# Design review: a minibinder against a DsrE family protein

The starting design is a 70-residue helical minibinder that rests its second and third helices against a DsrE family protein from Pseudomonadota. All structures and binding effects here come from computation, not measurement.

Target sequence: MLLITVSRPRSESVLRNLLGACRRKSCDVSVFFTGRGVQLLEDNEVLHALGDIKEAVACADSWKASYQFDCPVTSGSQTDHSRLIGEAQHVVSL

Starting design: SAMERFAREANRMIAEAAANPGIDADAVLRTILGRNHDVIESNDDPEKHRMFDDVLDDLVQLALDRDAAQ

The two are predicted to dock like this:
């Protein structure tokens, strides 16, 4: 499994294209959003790309720091991030 | 073009890592993905889009091949 940790804004295109490659190559992928990386969840094309991956989780504290509406993906914490790191064969950061 | 230079460099790095198991595949992935932010965010050319997808497919395949070798 590939884990993508998204901690910075303005990576929507890279994330969408990388998720597309994972789908084309049948590579299991999960995404953890933290910090300003939660801003990528405002992009409907990103949300569409997340629809069929193994797991998408956003840090609840990071989401609530920026938004008042419900998180569009699973709300989680650093406990979920640590679990995903432990499950991954490869970890990349955006 | 910036996309053509990116693709050439990425292909070189991927080929080197595929030939040498001592090269850290995650370091290659992170380096190539880090260089993509500016290049892909401005990409509105279909040929450049296909070049980027080809690079990403090869990156993901490198990761899968390393997993199969273990």

Binder helix 3 follows a target helix, with F52 and L56 against target N17, D53 and D57 forming salt bridges to target R24, and V60 and L64 near target K25 and C27. Binder helix 2 lays L29 and L33 on the target strand around V92, while binder D26 and D67 both hydrogen-bond to target H90. At the other end, binder H37, I40 and E41 meet the target stretch from S11 to V14.

Each trial mutates the current lead, meaning the best design so far, and is compared with it. All mutations are in the binder.

## Trial 1: F52L and L56R

F52 and L56, a turn apart on helix 3, both lie against target N17. Applied to this binder, F52L with L56R is predicted to be strongly detrimental to binding. The variant cannot be placed reliably on the target, so its contacts are unknown. Forcing a charge into a packed site while shrinking its aromatic neighbor is a plausible cause, though the effects cannot be separated. The starting design remains the current lead.

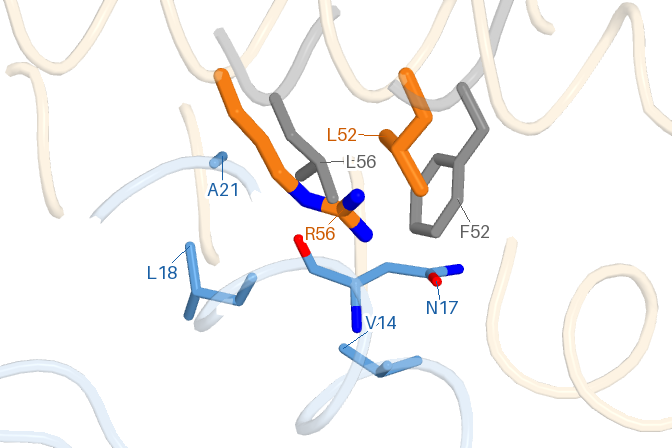
F52L and L56R, laid onto the starting design's pose, with old side chains gray, new ones orange and target V14, N17, L18 and A21 blue. Each close-up shows one of several predicted models, with close polar atoms joined by dashes; only those that persist from model to model count as bonds in the text.

## Trial 2: L33I and H37S

On helix 2, L33 touches target L18, V92 and L94, and H37 hydrogen-bonds to target S11. The predicted effect of L33I with H37S on binding is favorable, and both are carried forward. I33 keeps target L18 and V92 but leaves L94, S37 only grazes target V14, and binder R30 comes off target V92. These thinner contacts do not explain the gain. One possibility is that removing the bulky histidine lets the nearby binder loop settle against the target.

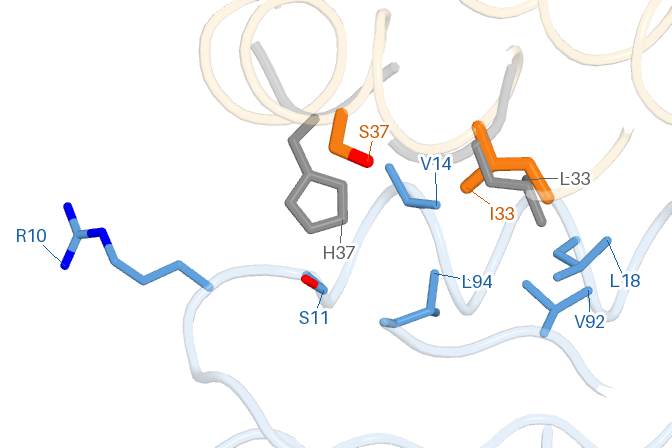
L33I and H37S with target S11, V14, L18, V92 and L94.

## Trial 3: D26Y and D67Y

D26 on helix 2 and D67 on helix 3 each hydrogen-bond to target H90, and D67 also touches target Q89. This double tyrosine variant is flagged as probably far looser than the current lead in the model, and is dropped. Y26 leans on target L2 and H90, and Y67 hydrogen-bonds to target Q89, but neither bonds to H90. Binder L29, I33 and V60 also lose some packing. The large rings may both remove useful polar anchors and displace the helices.

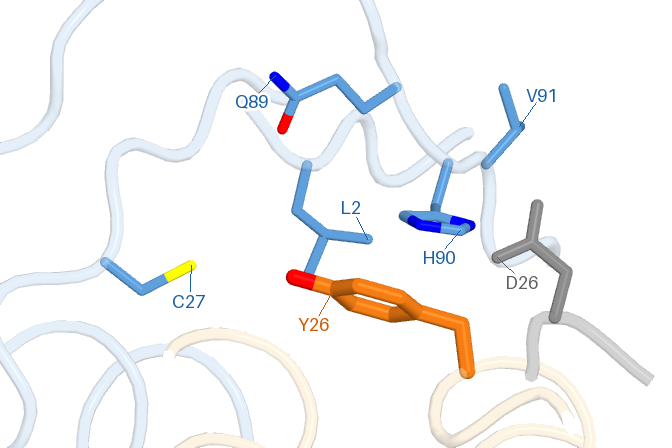
D26Y with target L2, Q89, H90 and V91.

## Trial 4: F52Y and D67N

In the current lead, F52 touches target V14 and N17, while D67 meets target Q89 and H90. Together, F52Y and D67N are predicted to weaken binding, so neither is kept. N67 hydrogen-bonds to both of those partners but lacks the charge. Y52 loses target V14, binder H49 and D53 lose their hydrogen bonds to target N17, and binder L56 leaves target L18. The added hydroxyl may disturb this cluster, although the lost charge could also contribute.

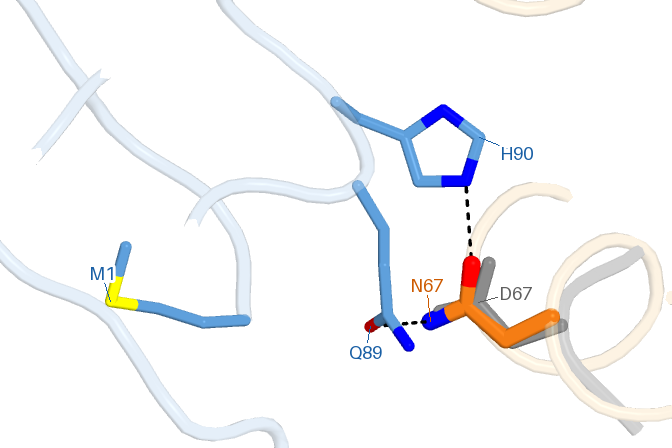
D67N with target M1, Q89 and H90.

## Trial 5: F52Y and A63L

F52 sits against target V14 and N17. Farther along helix 3, A63 touches target H90 and hydrogen-bonds to it through the binder backbone. The computed effect of F52Y with A63L is neutral, and the current lead stands. L63 contacts H90 without that bond. The losses around target V14, N17 and L18 repeat those of trial 4, pointing to the shared tyrosine as their source. Leucine may be offsetting a cost there.

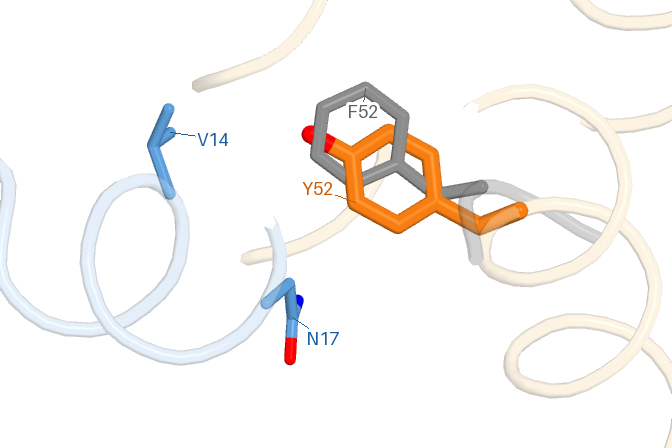
F52Y with target V14 and N17.

## Trial 6: E41R and H49N

Loop residue E41 nestles against target R10, S11, S13 and V14, hydrogen-bonding to the backbone of E12, S13 and V14. H49 on helix 3 bonds to target N17. The prediction flags E41R with H49N as probably looser than the current lead, and both are discarded. R41 bonds to target S11 but approaches the similarly charged target R8, and N49 makes no lasting contact. Binder F52 and D53 also lose interactions with target N17. Exposed backbone NH groups at the start of a helix suit a carboxylate, which probably explains why glutamate fits here despite nearby target E12.

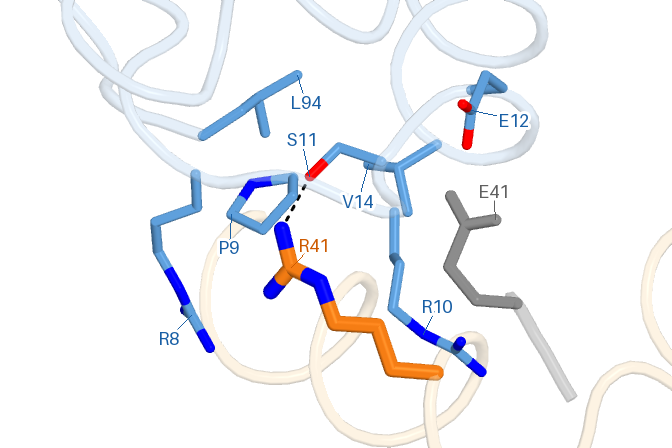
E41R with target R8, R10, S11, E12 and V14.

## Trial 7: I40V and E41Q

I40, at the end of helix 2, touches target V14, and E41 caps the start of the target helix. Applied to the current lead, I40V with E41Q is expected to be detrimental to binding, and the pair is not retained. V40 still reaches V14, but Q41 trades the capping bonds for one to the backbone of target R10. Binder H49 and D53 also release target N17. Since glutamine is close to glutamate in size, the charge seems important, though I40V may share the cost.

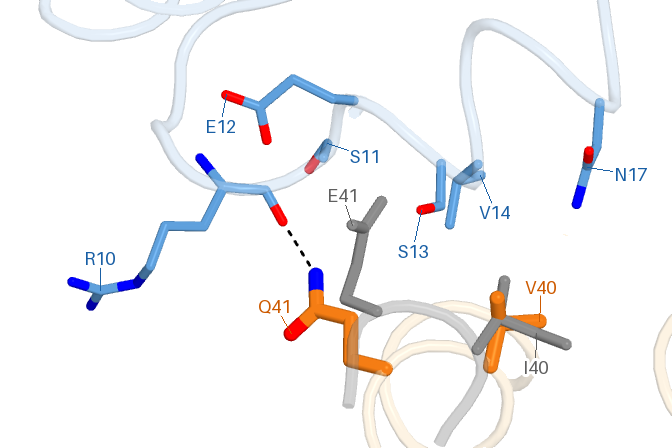
I40V and E41Q with target R10 through V14 and N17.

## Trial 8: L29Y and A63N

L29 on helix 2 rests on target V92, and A63 on target H90. The modelled effect of L29Y with A63N on binding is detrimental, leaving the current lead unchanged. Both new residues keep those partners, but the backbone bond to H90 disappears and binder I33 loses target L18. That bond also vanishes in the neutral trial 5, so crowding by tyrosine or a polar amide in a packing position is the likelier explanation.

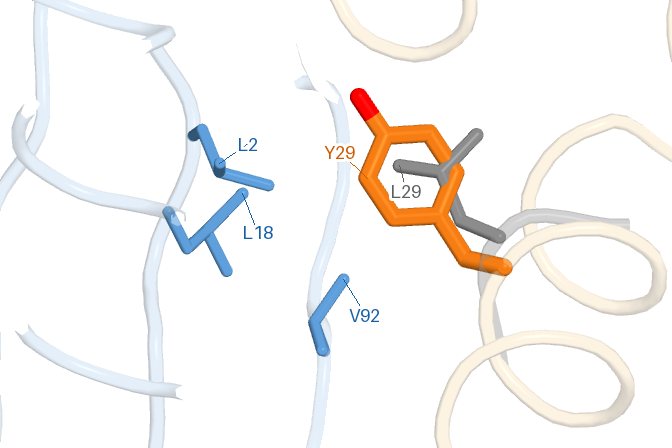
L29Y with target L2, L18 and V92.

## Trial 9: L56M and R66Y

On helix 3, L56 fits against target N17 and L18, whereas R66 has no persistent partner. L56M with R66Y is flagged in the model as probably much looser than the current lead, and is set aside. M56 only brushes target N17, L18 and A21, Y66 skims target H90, and binder H49 loses its bond to N17. Leucine's branched shape may fill this site better than a longer, flexible chain. That fits trial 1, although neither trial isolates position 56.

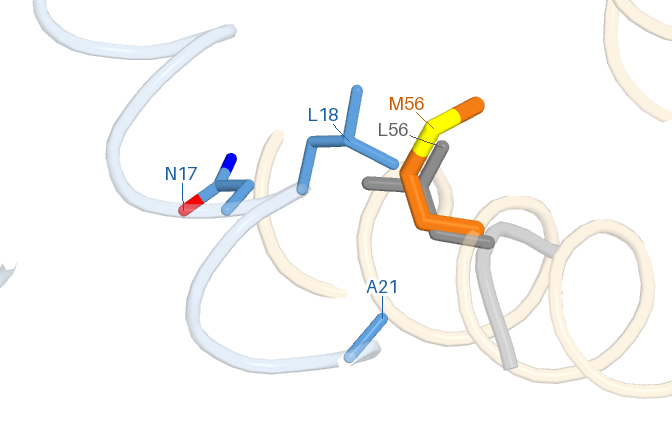
L56M with target N17, L18 and A21.

## Trial 10: N43S and A63L

N43 lies in the binder loop without a stable target contact, and A63 adjoins target H90. In this binder, N43S with A63L is predicted to benefit binding, and the variant becomes the current lead. S43 stays off the target, while L63 lies against H90 without the backbone bond. Binder D67 gains packing against H90, and binder I33 shifts from target L18 to L94. A larger nonpolar side chain may cover the histidine better, consistent with trials 5 and 8, but an indirect effect of serine on the loop is also possible.

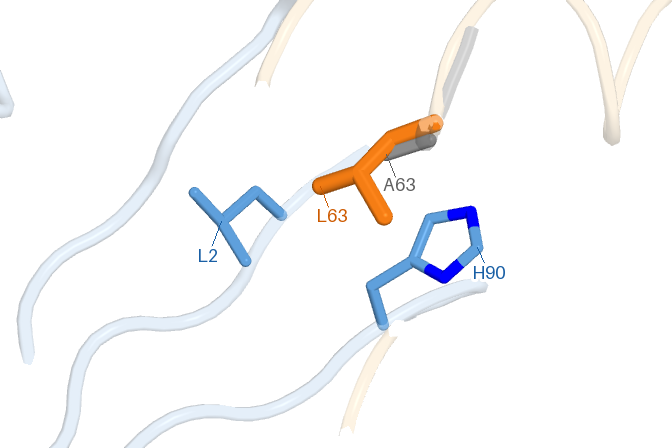
A63L with target L2 and H90.

## Trial 11: V60Y and D67S

V60 on helix 3 sits among target A21, C22, K25 and C27, while D67 touches target Q89 and bonds to H90. The predicted effect of V60Y with D67S on binding is severely detrimental, and neither goes forward. No dependable bound arrangement emerges, so contacts cannot be compared. Tyrosine is probably too large for the valine's recess, and serine may be too short to reach H90.

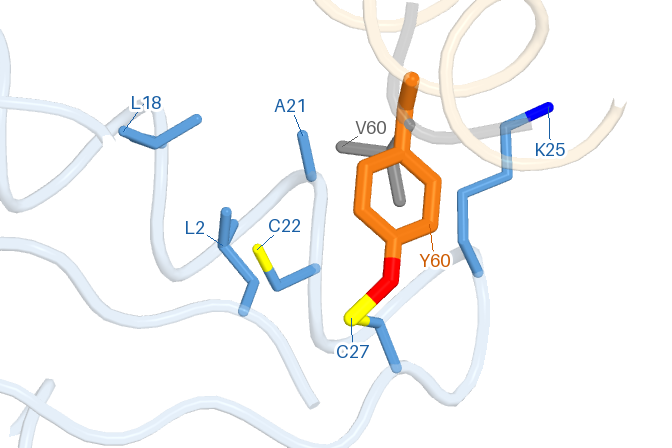
V60Y with target L18, A21, C22, K25 and C27.

## Trial 12: G34A and V60I

G34 on helix 2 makes no regular target contact, and V60 occupies the recess formed by target A21, C22, K25 and C27. Modelling flags G34A with V60I as probably indistinguishable from the current lead, which stays. A34 finds no partner and I60 keeps the same neighbors, while binder D26 loses a bond to the backbone of target V91. The recess apparently accepts an extra carbon without rewarding it.

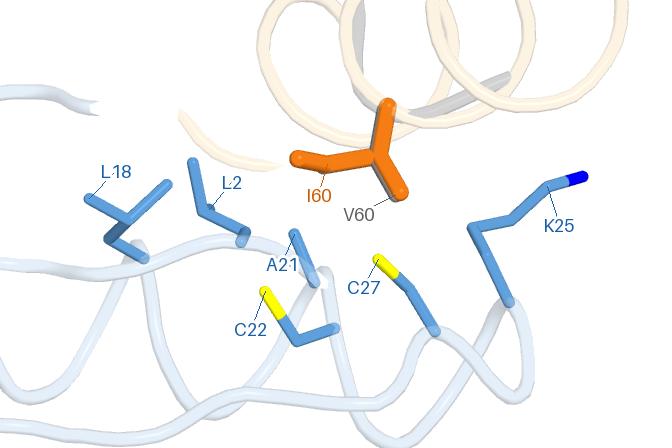
V60I with target A21, C22, K25 and C27.

## Trial 13: I40N and E41T

I40 now touches target S13 and V14, beside the bonds from E41 to the target backbone at E12 through V14. Applied here, I40N with E41T is predicted to impair binding, and both are dropped. N40 disengages, and T41 bonds to target N17 instead of capping the helix. Binder H49 loses N17, while binder N36 picks up target V14. As in trials 6 and 7, losing the carboxylate is a likely cause, here compounded by lost nonpolar packing.

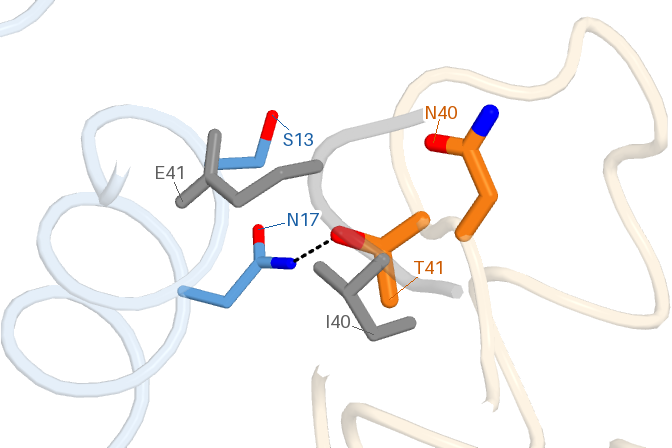
I40N and E41T with target S13 and N17, the old binder laid onto the new pose.

## Trial 14: N36S and S42G

Neither N36 on helix 2 nor S42 in the following loop contacts the target consistently. The computed effect of N36S with S42G on binding is favorable, and both join the current lead. S36 makes glancing contact with target V14, as G42 does with target S13. Binder I33 exchanges target L94 for V92, and binder D26 loses its packing against target H90 and its bond to V91. The contacts offer no clear explanation. Smaller residues, including a flexible glycine, may ease the fit around binder E41.

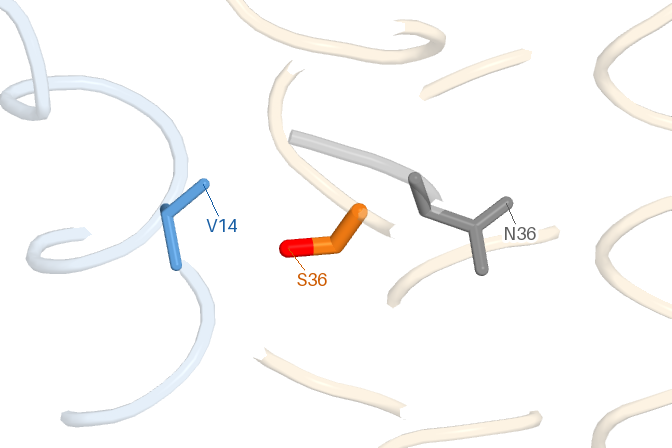
N36S with target V14.

## Trial 15: V60I and L63M

V60 touches target A21, C22, K25 and C27, and L63 covers target H90. V60I with L63M is flagged as probably level with the current lead in predicted binding, and is not adopted. I60 retains only K25 and C27, while M63 reaches target L2 as well as H90. Binder D26 regains packing against H90, and binder D67 leaves target Q89. Small gains and losses may cancel, or both sites may simply tolerate similar nonpolar residues.

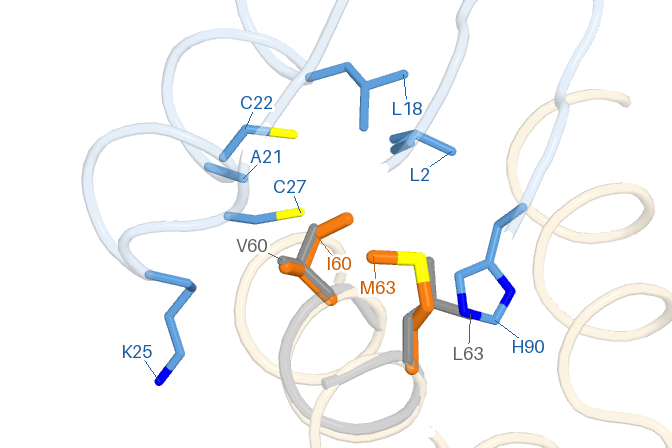
V60I and L63M with target L2, A21, C22, K25, C27 and H90.

## Trial 16: A18R and K48D

Binder A18 on helix 1 and K48 on helix 3 both lack a lasting target partner. Applied to this binder, A18R with K48D is predicted to be neutral for binding, so the current lead holds. Neither new residue engages the target, which probably explains why the charge changes are tolerated. Packing against target V14 shifts from binder F52 to I40 and E41, and E41 gains a bond to target S13.

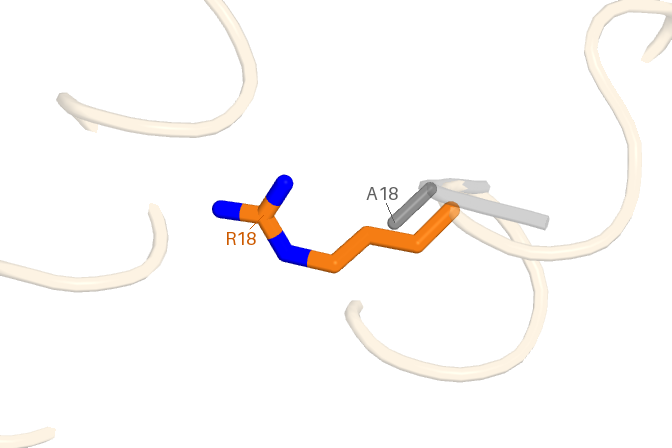
A18R, with no target residue near enough to draw.

## Trial 17: V60I and D67E

V60 fills its recess beside target A21, and D67 touches target Q89 and H90, hydrogen-bonding to the latter. The expected effect of V60I with D67E on binding is neutral, and neither is kept. I60 loses A21 but holds target C22, K25 and C27, while E67 reproduces the aspartate's contacts. Either acidic side chain appears able to serve here.

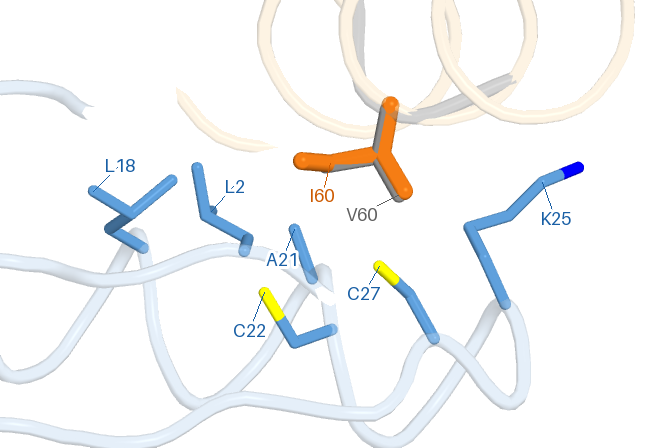
V60I with target A21, C22, K25 and C27.

## The final design

The best design is the variant from trial 14, carrying L33I, N36S, H37S, S42G, N43S and A63L. It is predicted to bind far better than the starting design, and its interface is modelled with confidence. Because the mutations come in pairs, none can be credited alone.

Final sequence: SAMERFAREANRMIAEAAANPGIDADAVLRTIIGRSSDVIEGSDDPEKHRMFDDVLDDLVQLLLDRDAAQ

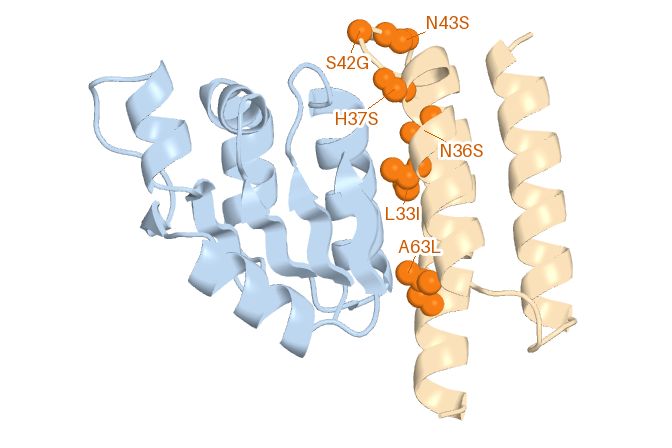
The final complex, with the target pale blue, the binder pale orange and side chains that differ from the start as orange spheres.

## What this target wants from a binder

The predictions favor a nonpolar center of moderately sized side chains. Binder L29 and I33 cover target V92, with I33 also reaching L18. Binder F52 and L56 lie along target V14, N17 and L18, and are best left as phenylalanine and leucine. Valine or isoleucine suits binder position 60, supported by L64, and leucine or methionine suits position 63 against target H90.

Around that center, they favor specific polar partners. Binder E41 caps the target helix, and every variant replacing it fares worse. Binder H49 and D53 hydrogen-bond to target N17, binder D53 and D57 pair with target R24, and binder Q61 bonds to target K25. Target H90 is best met by binder D26 and an acidic residue at 67. Small residues at binder positions 36, 37, 42 and 43 accompany the predicted gains despite little direct contact.

With the caution that each was tried alongside another mutation, the predictions disfavor tyrosine at binder positions 26, 29, 52, 60 and 67, arginine or methionine at 56, and asparagine at the packing positions 40 and 63.